A tyrosine on a beta strand, with acidic residues to either side, marks the site where a nanobody is modelled against pantoate–beta-alanine ligase from an unclassified Verrucomicrobiota bacterium.

Target sequence: MVLHKALLAAANASEKSARDIVDLARKMIGAAPLAQIDYVELVDAETLQPVEMVRPNSLLALAVFFGKTRLIDNILLA

Starting nanobody: QVQLVESGGGLVQAGGSLRLSCAASGSTLALEAFGWYRQAPGKQRDFLAVILLDGTTYYADSVKGRFTISRDNAKNTAYLQMNSLKVEDTAVYYCAALESFRSGTNYWGQGTQVTVSS

Backbone model:
């Protein structure tokens, strides 16, 4: 639930830099109890390599541990 | 450490179908993503499809509706079902896998030839 809310907030943000988008998502997840971030990355959906700026086909992917359970979520930014 | 082996390529008539497999070994964890790409002689490598660990898929417009990517996480294997094949689909098909978005490291298979005859 918090993971998807963080993705939606990042997807609706006016920021264009990958750093700002990732930081927004990390900040929202960090507020959740017991969350231990594995990764938050903005990548090109075709190459799966990091991008510096939001562009068409940018994929925001994240993984978070809650105790021993690892949860993943992602969203394609248009 | 991670090794990818493609299989299922070969010769097929236009209008026919093929199913490619990409078996991953050398990792005890499920891979974050698999992707399929192809390269025809004298051309750049083209993106075809990607599938994430949760089953989310993304396709190039050129193959949407004809190709389907899938994965079996228990077998650490990805598949590409190719239907309604055309002569222009002739290429070497490559599988790639991403172990972690954190590292960004892609592993590549050796490629498998797909030849579509008219």
């Amino acid at each position: 639930m918090v993971l998807h809310k963080a993705l939606l907030a990042a997807a609706n943000a006016s920021e264009k830099s990958a750093r700002d988008i990732v930081d927004l998502a990390r900040k929202m997840i960090g507020a959740a109890p017991l969350a231990q971030i594995d990764y938050v990355e903005l990548v090109d959906a075709e190459t799966l390599q990091p991008v510096e700026m939001v562009r068409p086909n940018s994929l925001l992917a994240l993984a978070v541990f809650f105790g021993k359970t690892r949860l993943i979520d992602n969203i394609l930014l248009a | 450490q991670v090794q990818l082996v493609e299989s299922g390529g070969g010769l097929v008539q236009a209008g026919g179908s093929l199913r490619l497999s990409c078996a991953a070994s050398g990792s005890t964890l499920a891979l974050e993503a698999f992707g399929w790409y192809r390269q025809a002689p004298g051309k750049q490598r083209d993106f075809l499809a990607v599938i994430l660990l949760d089953g989310t898929t993304y396709y190039a417009d050129s193959v949407k509706g004809r190709f389907t990517i899938s994965r079996d996480n228990a077998k650490n294997t990805a598949y590409l079902q190719m239907n309604s094949l055309k002569v222009e689909d002739t290429a070497v098909y490559y599988c790639a896998a991403l172990e972690s978005f954190r590292s960004g490291t892609n592993y590549w298979g050796q490629g498998t030839q797909v030849t579509v005859s008219s």

All structures and outcomes here are computed, and none has been confirmed by experiment. Residues are numbered sequentially along each chain, not by an antibody scheme. Each design is made from and compared with the baseline, the best design so far, and its swaps carry forward only if it improves on that baseline.

Judge the design with F101I and R102M: does binding to the target drop?

Result: Yes, it is predicted to drop sharply. In the binder's CDR3 loop, Phe101 rests against target Tyr39, Glu41, Val43, Leu59 and Ala61, while Arg102 forms a salt bridge with target Asp38 and hydrogen-bonds to its backbone. With both ring and charge gone, the binder cannot be placed reliably. Neither swap can be blamed alone.

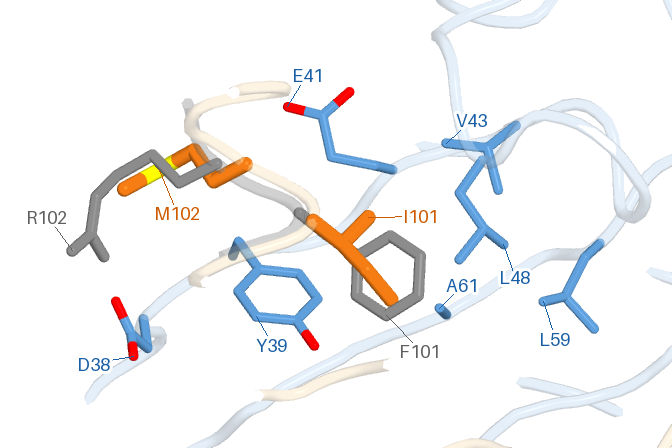
F101I and R102M near target Asp38, Tyr39 and Leu59, with old side chains gray, new ones orange and target residues blue. The close-ups each come from a single predicted structure, whose polar contacts are dashed; only those that persist from model to model count as bonds in the text.

Should the design with E32R and G104L bind worse than the baseline?

Result: Yes, it is expected to bind far worse. Glu32 in CDR1 hydrogen-bonds to target Tyr39 and pairs with target Arg70, and the backbone of Gly104 in CDR3 bonds to target Gln49. The variant finds no dependable binding position. Repulsion from Arg70 is a plausible cause, as is bulk in place of glycine.

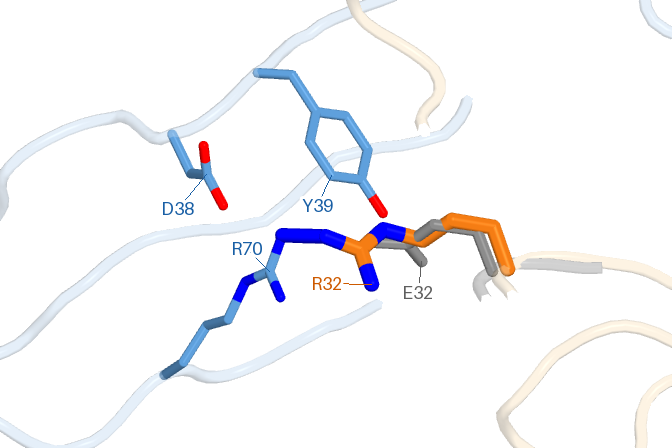
E32R beside target Asp38, Tyr39 and Arg70.

Would you keep the F101S design or drop it?

Result: Drop it; predicted binding suffers badly. This swap changes the CDR3 phenylalanine alone, and again no convincing complex emerges. A small, polar serine probably cannot cover the strand surface on which the ring lies.

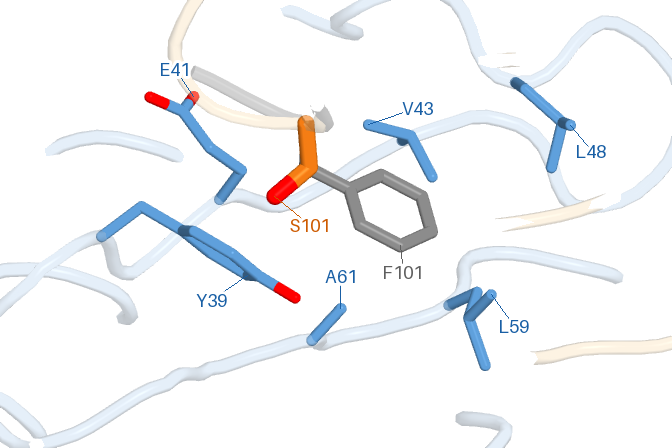
F101S laid onto the earlier design's pose, among target Tyr39, Val43, Leu59 and Ala61.

Is binding preserved in the L98W design?

Result: No, it is predicted to be reduced. At this CDR3 position, tryptophan touches target Leu48 just as leucine does. However, binder Phe101 trades target Val43 for Leu48, and binder Asn106 loses its hydrogen bond to the backbone of target Thr47. The larger side chain seems to disturb the loop without finding a new partner.

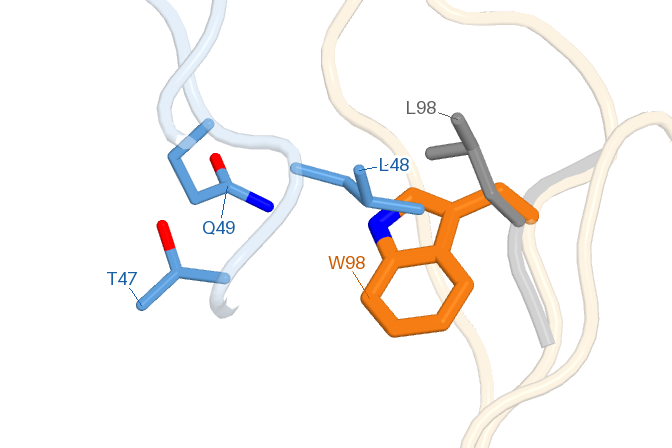
L98W beside target Thr47, Leu48 and Gln49.

Judge the design with L53F and R102K: does binding drop?

Result: No, modelled binding holds steady. Phe53 in CDR2 takes over the leucine's contact with target Ile72. Lys102 retains the salt bridge to target Asp38 and leans on target Tyr39, although the hydrogen bonds to the target backbone at Asp38 and Thr47 disappear. A positive charge may be enough at binder position 102.

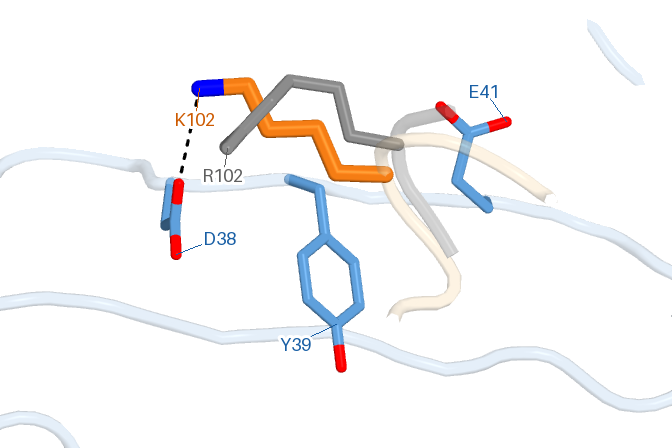
R102K near target Asp38, Tyr39 and Glu41.

Should the L29R design bind worse than the baseline?

Result: No, the prediction is about the same. Leu29 in CDR1 has no lasting contact with the target, whereas arginine reaches target Arg70. The added packing brings two positive charges together, so gain and cost may cancel.

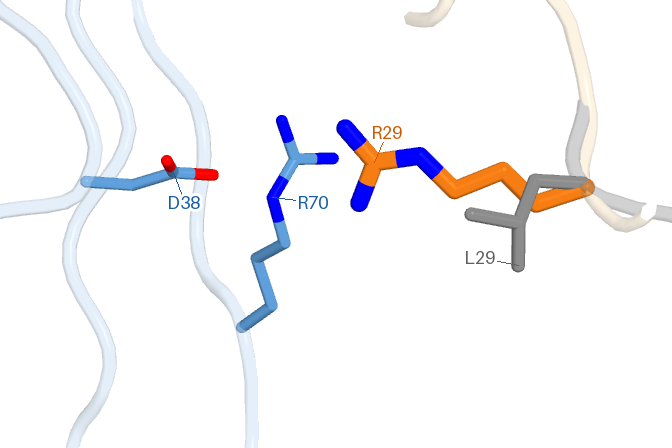
L29R near target Asp38 and Arg70.

Would you keep or drop the design with D54I and F101M?

Result: Either way; computed binding hardly shifts, so the baseline stands. In CDR2, Ile54 gives up the aspartate's hydrogen bond to target Asn74 but removes a negative charge near target Asp73, and it lies against both residues and target Ile72. Met101 retains only target Tyr39 and Ala61. Nearby contacts also rearrange, with binder Thr56 now bonding to Asn74. Gains in CDR2 may offset a loss in CDR3, or flexible methionine may be a tolerable substitute for the ring.

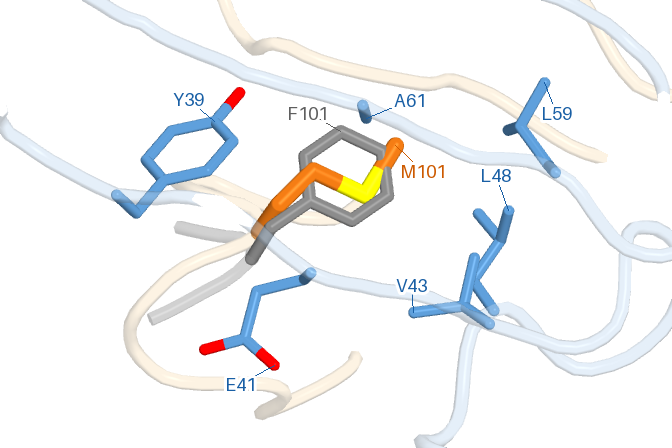
F101M among target Tyr39, Val43, Leu59 and Ala61.

Is binding preserved in the N106V design?

Result: Preserved and improved, by prediction, and this design becomes the baseline. Asn106 in CDR3 hydrogen-bonds to the backbone of target Thr47, while valine only grazes target Gln49. The contacts do not explain the gain. Valine's preference for an extended backbone might help to shape the loop.

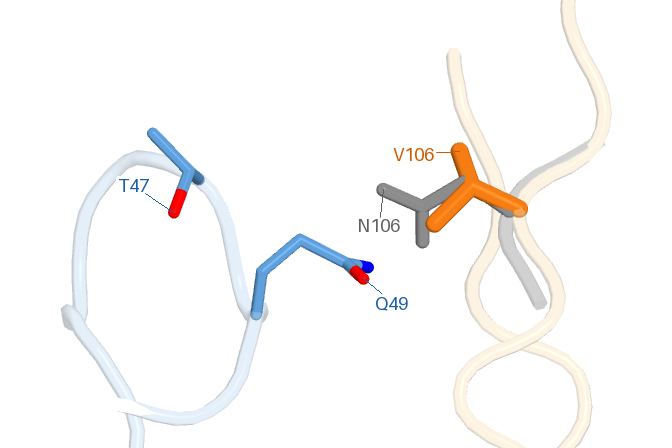
N106V near target Thr47 and Gln49.

Judge the design with E32D and L53R: does binding drop?

Result: No, it is predicted to hold steady. The shorter Asp32 loses the salt bridge to target Arg70 and merely brushes target Tyr39. Arg53 still lies against target Ile72, though close to the like charge of Arg70. Elsewhere, binder Ala33 gains target Leu48 and binder Gly104 loses its bond to target Gln49. Together these changes cost less than the lost bonds would suggest.

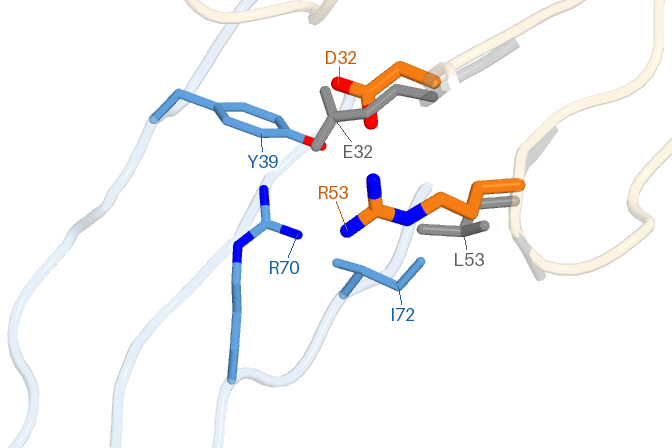
E32D and L53R near target Tyr39, Arg70 and Ile72.

Should the design with T56N and Y58F bind worse than the baseline?

Result: No, it is expected to bind better, and both CDR2 swaps join N106V in the baseline. Thr56 scarcely reaches target Asn74, but Asn56 hydrogen-bonds to it. Phe58 gives up the tyrosine's bond to Asn74 while staying against target Leu59 and Leu76. The pair may divide the work well, with an amide for the polar partner and a nonpolar ring for the leucines, but their separate effects are unknown.

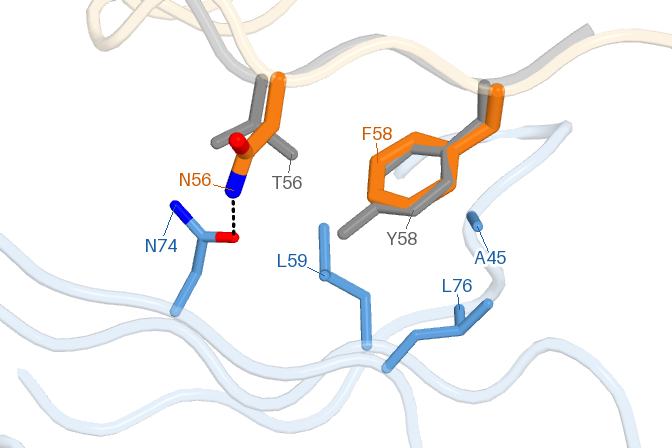
T56N and Y58F near target Leu59, Asn74 and Leu76.

Would you keep or drop L29R when it is made on this baseline?

Result: Either way; predicted binding stays level, and the swap is not carried forward. Where binder Leu29 has no regular partner, arginine again approaches the positive charge of target Arg70, now without packing against it. This position appears peripheral.

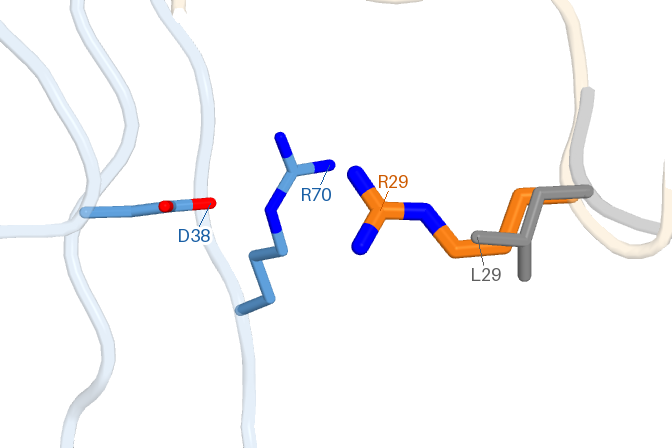
L29R alongside target Asp38 and Arg70.

Is binding preserved in the L52F design?

Result: No, modelled binding is greatly reduced. Leu52 in CDR2 fits against target Leu59 and Asn74, whereas phenylalanine meets target Leu48 and Leu59. Binder Val50 loses its contact with Leu48, and binder Asp54 its hydrogen bond to Asn74. The ring probably crowds a closely fitted patch.

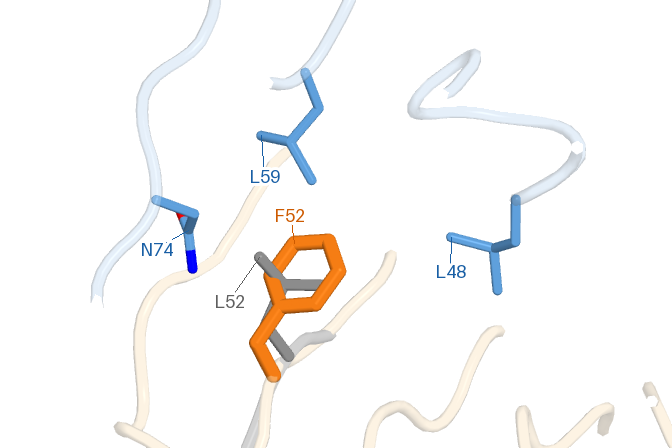
L52F among target Leu48, Leu59 and Asn74.

Judge the design with F34L and L52F: does binding drop?

Result: Yes, it is predicted to drop. Neither side chain at CDR1 position 34 makes a consistent target contact. Phe52 keeps target Leu59 and Asn74 this time, but binder Phe58 leaves Leu59 for target Ala45, Glu46 and Asn57. Binder Val50 also loses target Leu48, and binder Phe101 loses target Glu41. F34L may alter how the ring is accommodated, yet neighbouring contacts still suffer.

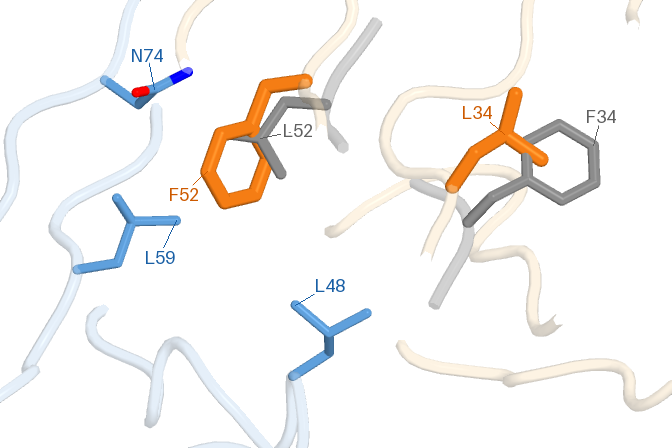
L52F and F34L with target Leu48, Leu59 and Asn74.

Should the F101L design bind worse than the baseline?

Result: Yes, far worse in the prediction. Leucine at this CDR3 position keeps target Tyr39 and Val43 and adds Leu48, but loses target Glu41, Leu59 and Ala61. Being hydrophobic is apparently not enough, and the reach of the flat ring probably matters.

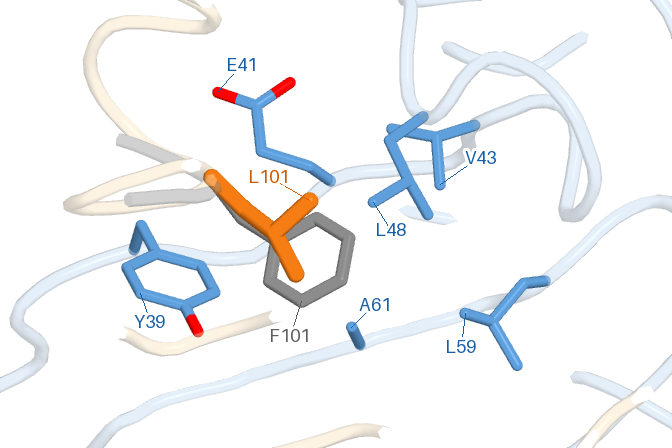
F101L among target Tyr39, Glu41, Val43, Leu48, Leu59 and Ala61.

Would you keep the F58R design or drop it?

Result: Drop it; computed binding suffers. Arginine in CDR2 gains a salt bridge to target Glu46 and a hydrogen bond to target Asn57, but abandons target Leu59 and Leu76. Polar bonds must compete with water, and these seem not to repay the lost hydrophobic packing.

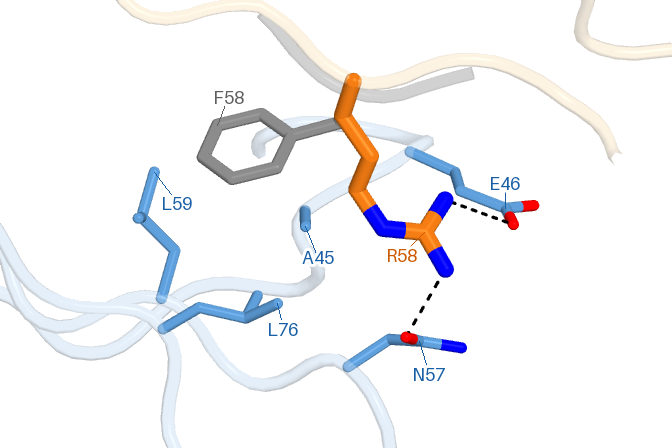
F58R near target Glu46, Asn57, Leu59 and Leu76.

Is binding preserved in the design with E32D alone?

Result: Yes, it is predicted to be essentially preserved, and the baseline keeps Glu32. Aspartate only skims target Tyr39 and Arg70, without the glutamate's hydrogen bond or salt bridge. Its negative charge may still attract Arg70 from farther away.

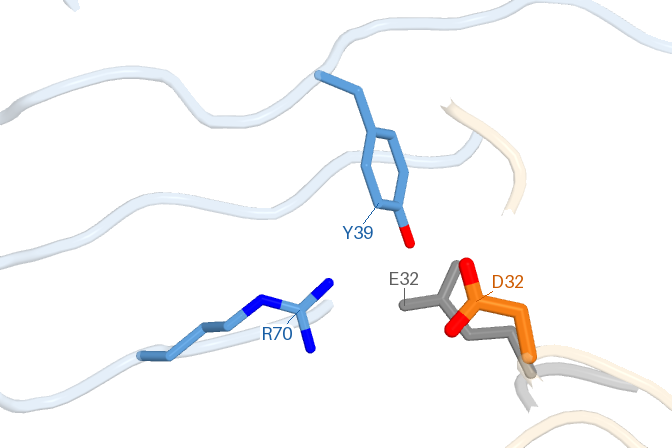
E32D beside target Tyr39 and Arg70.

Judge the design with L52F and G104S: does binding drop?

Result: Yes, modelled binding falls steeply. Ser104 in CDR3 keeps the backbone bond to target Gln49 and adds contact with target Pro50. Phe52 exchanges target Asn74 for Leu48, which binder Val50 loses. Binder Asp54 gains target Ile72, but binder Phe101 loses target Leu59. Since L52F alone does similar harm, it is the likely cause.

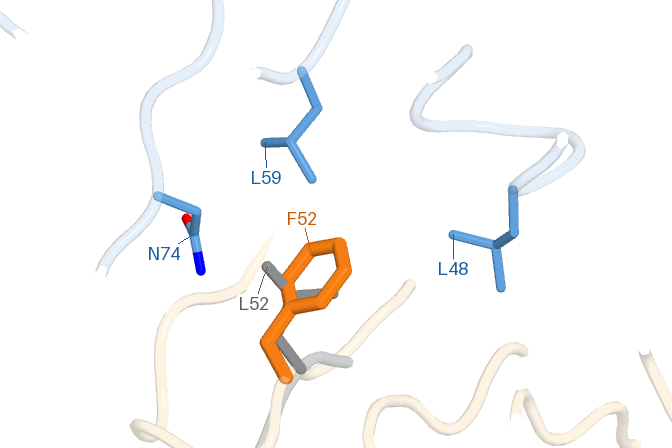
L52F beside target Leu48, Leu59 and Asn74.

Should the E32Q design bind worse than the baseline?

Result: Yes, it is expected to bind far worse. Glutamine in CDR1 matches the glutamate's length and still hydrogen-bonds to target Tyr39, but loses the packing against that residue and the salt bridge to target Arg70. Given that aspartate is tolerated, charge appears to matter more here than reach.

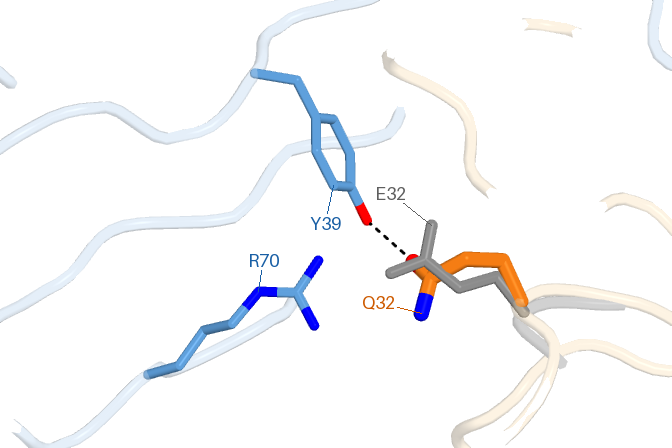
E32Q beside target Tyr39 and Arg70.

The best design overall carries T56N, Y58F and N106V. It is predicted to bind far better than the starting nanobody, with a confidently modelled interface.

Final sequence: QVQLVESGGGLVQAGGSLRLSCAASGSTLALEAFGWYRQAPGKQRDFLAVILLDGNTFYADSVKGRFTISRDNAKNTAYLQMNSLKVEDTAVYYCAALESFRSGTVYWGQGTQVTVSS

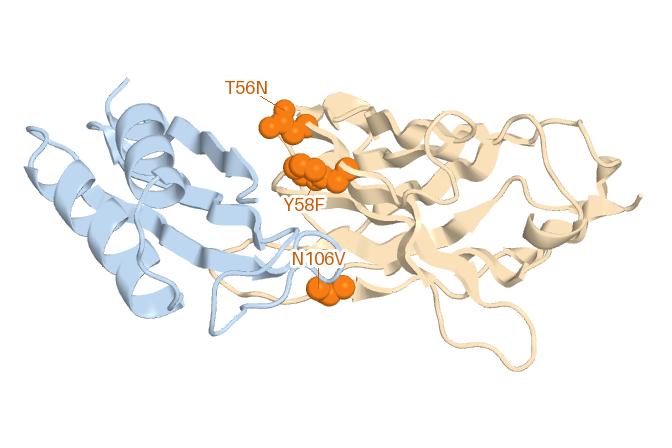
The whole final complex, with the target pale blue, the binder pale orange and the side chains that differ from the start as orange spheres.

Against this target, the predictions favor a binder that covers the strand surface with well-fitted nonpolar side chains. Binder Phe101 spans target Tyr39, Glu41, Val43, Leu59 and Ala61, binder Leu52 fits against target Leu59 and Asn74, and binder Phe58 covers target Leu59 and Leu76. Around these, they favor an acidic residue at binder position 32 facing target Arg70, valine at 106, and, in company with Phe58, asparagine at 56 bonding to target Asn74. Either arginine or lysine at binder position 102 can pair with target Asp38.

On the binder, the predictions argue against serine or leucine at 101, phenylalanine at 52, tryptophan at 98, arginine at 58 and loss of the negative charge at 32. Methionine at 101 is tolerated alongside D54I but is untested alone. Extra bulk or a new salt bridge is not expected to help when it displaces packing that already fits.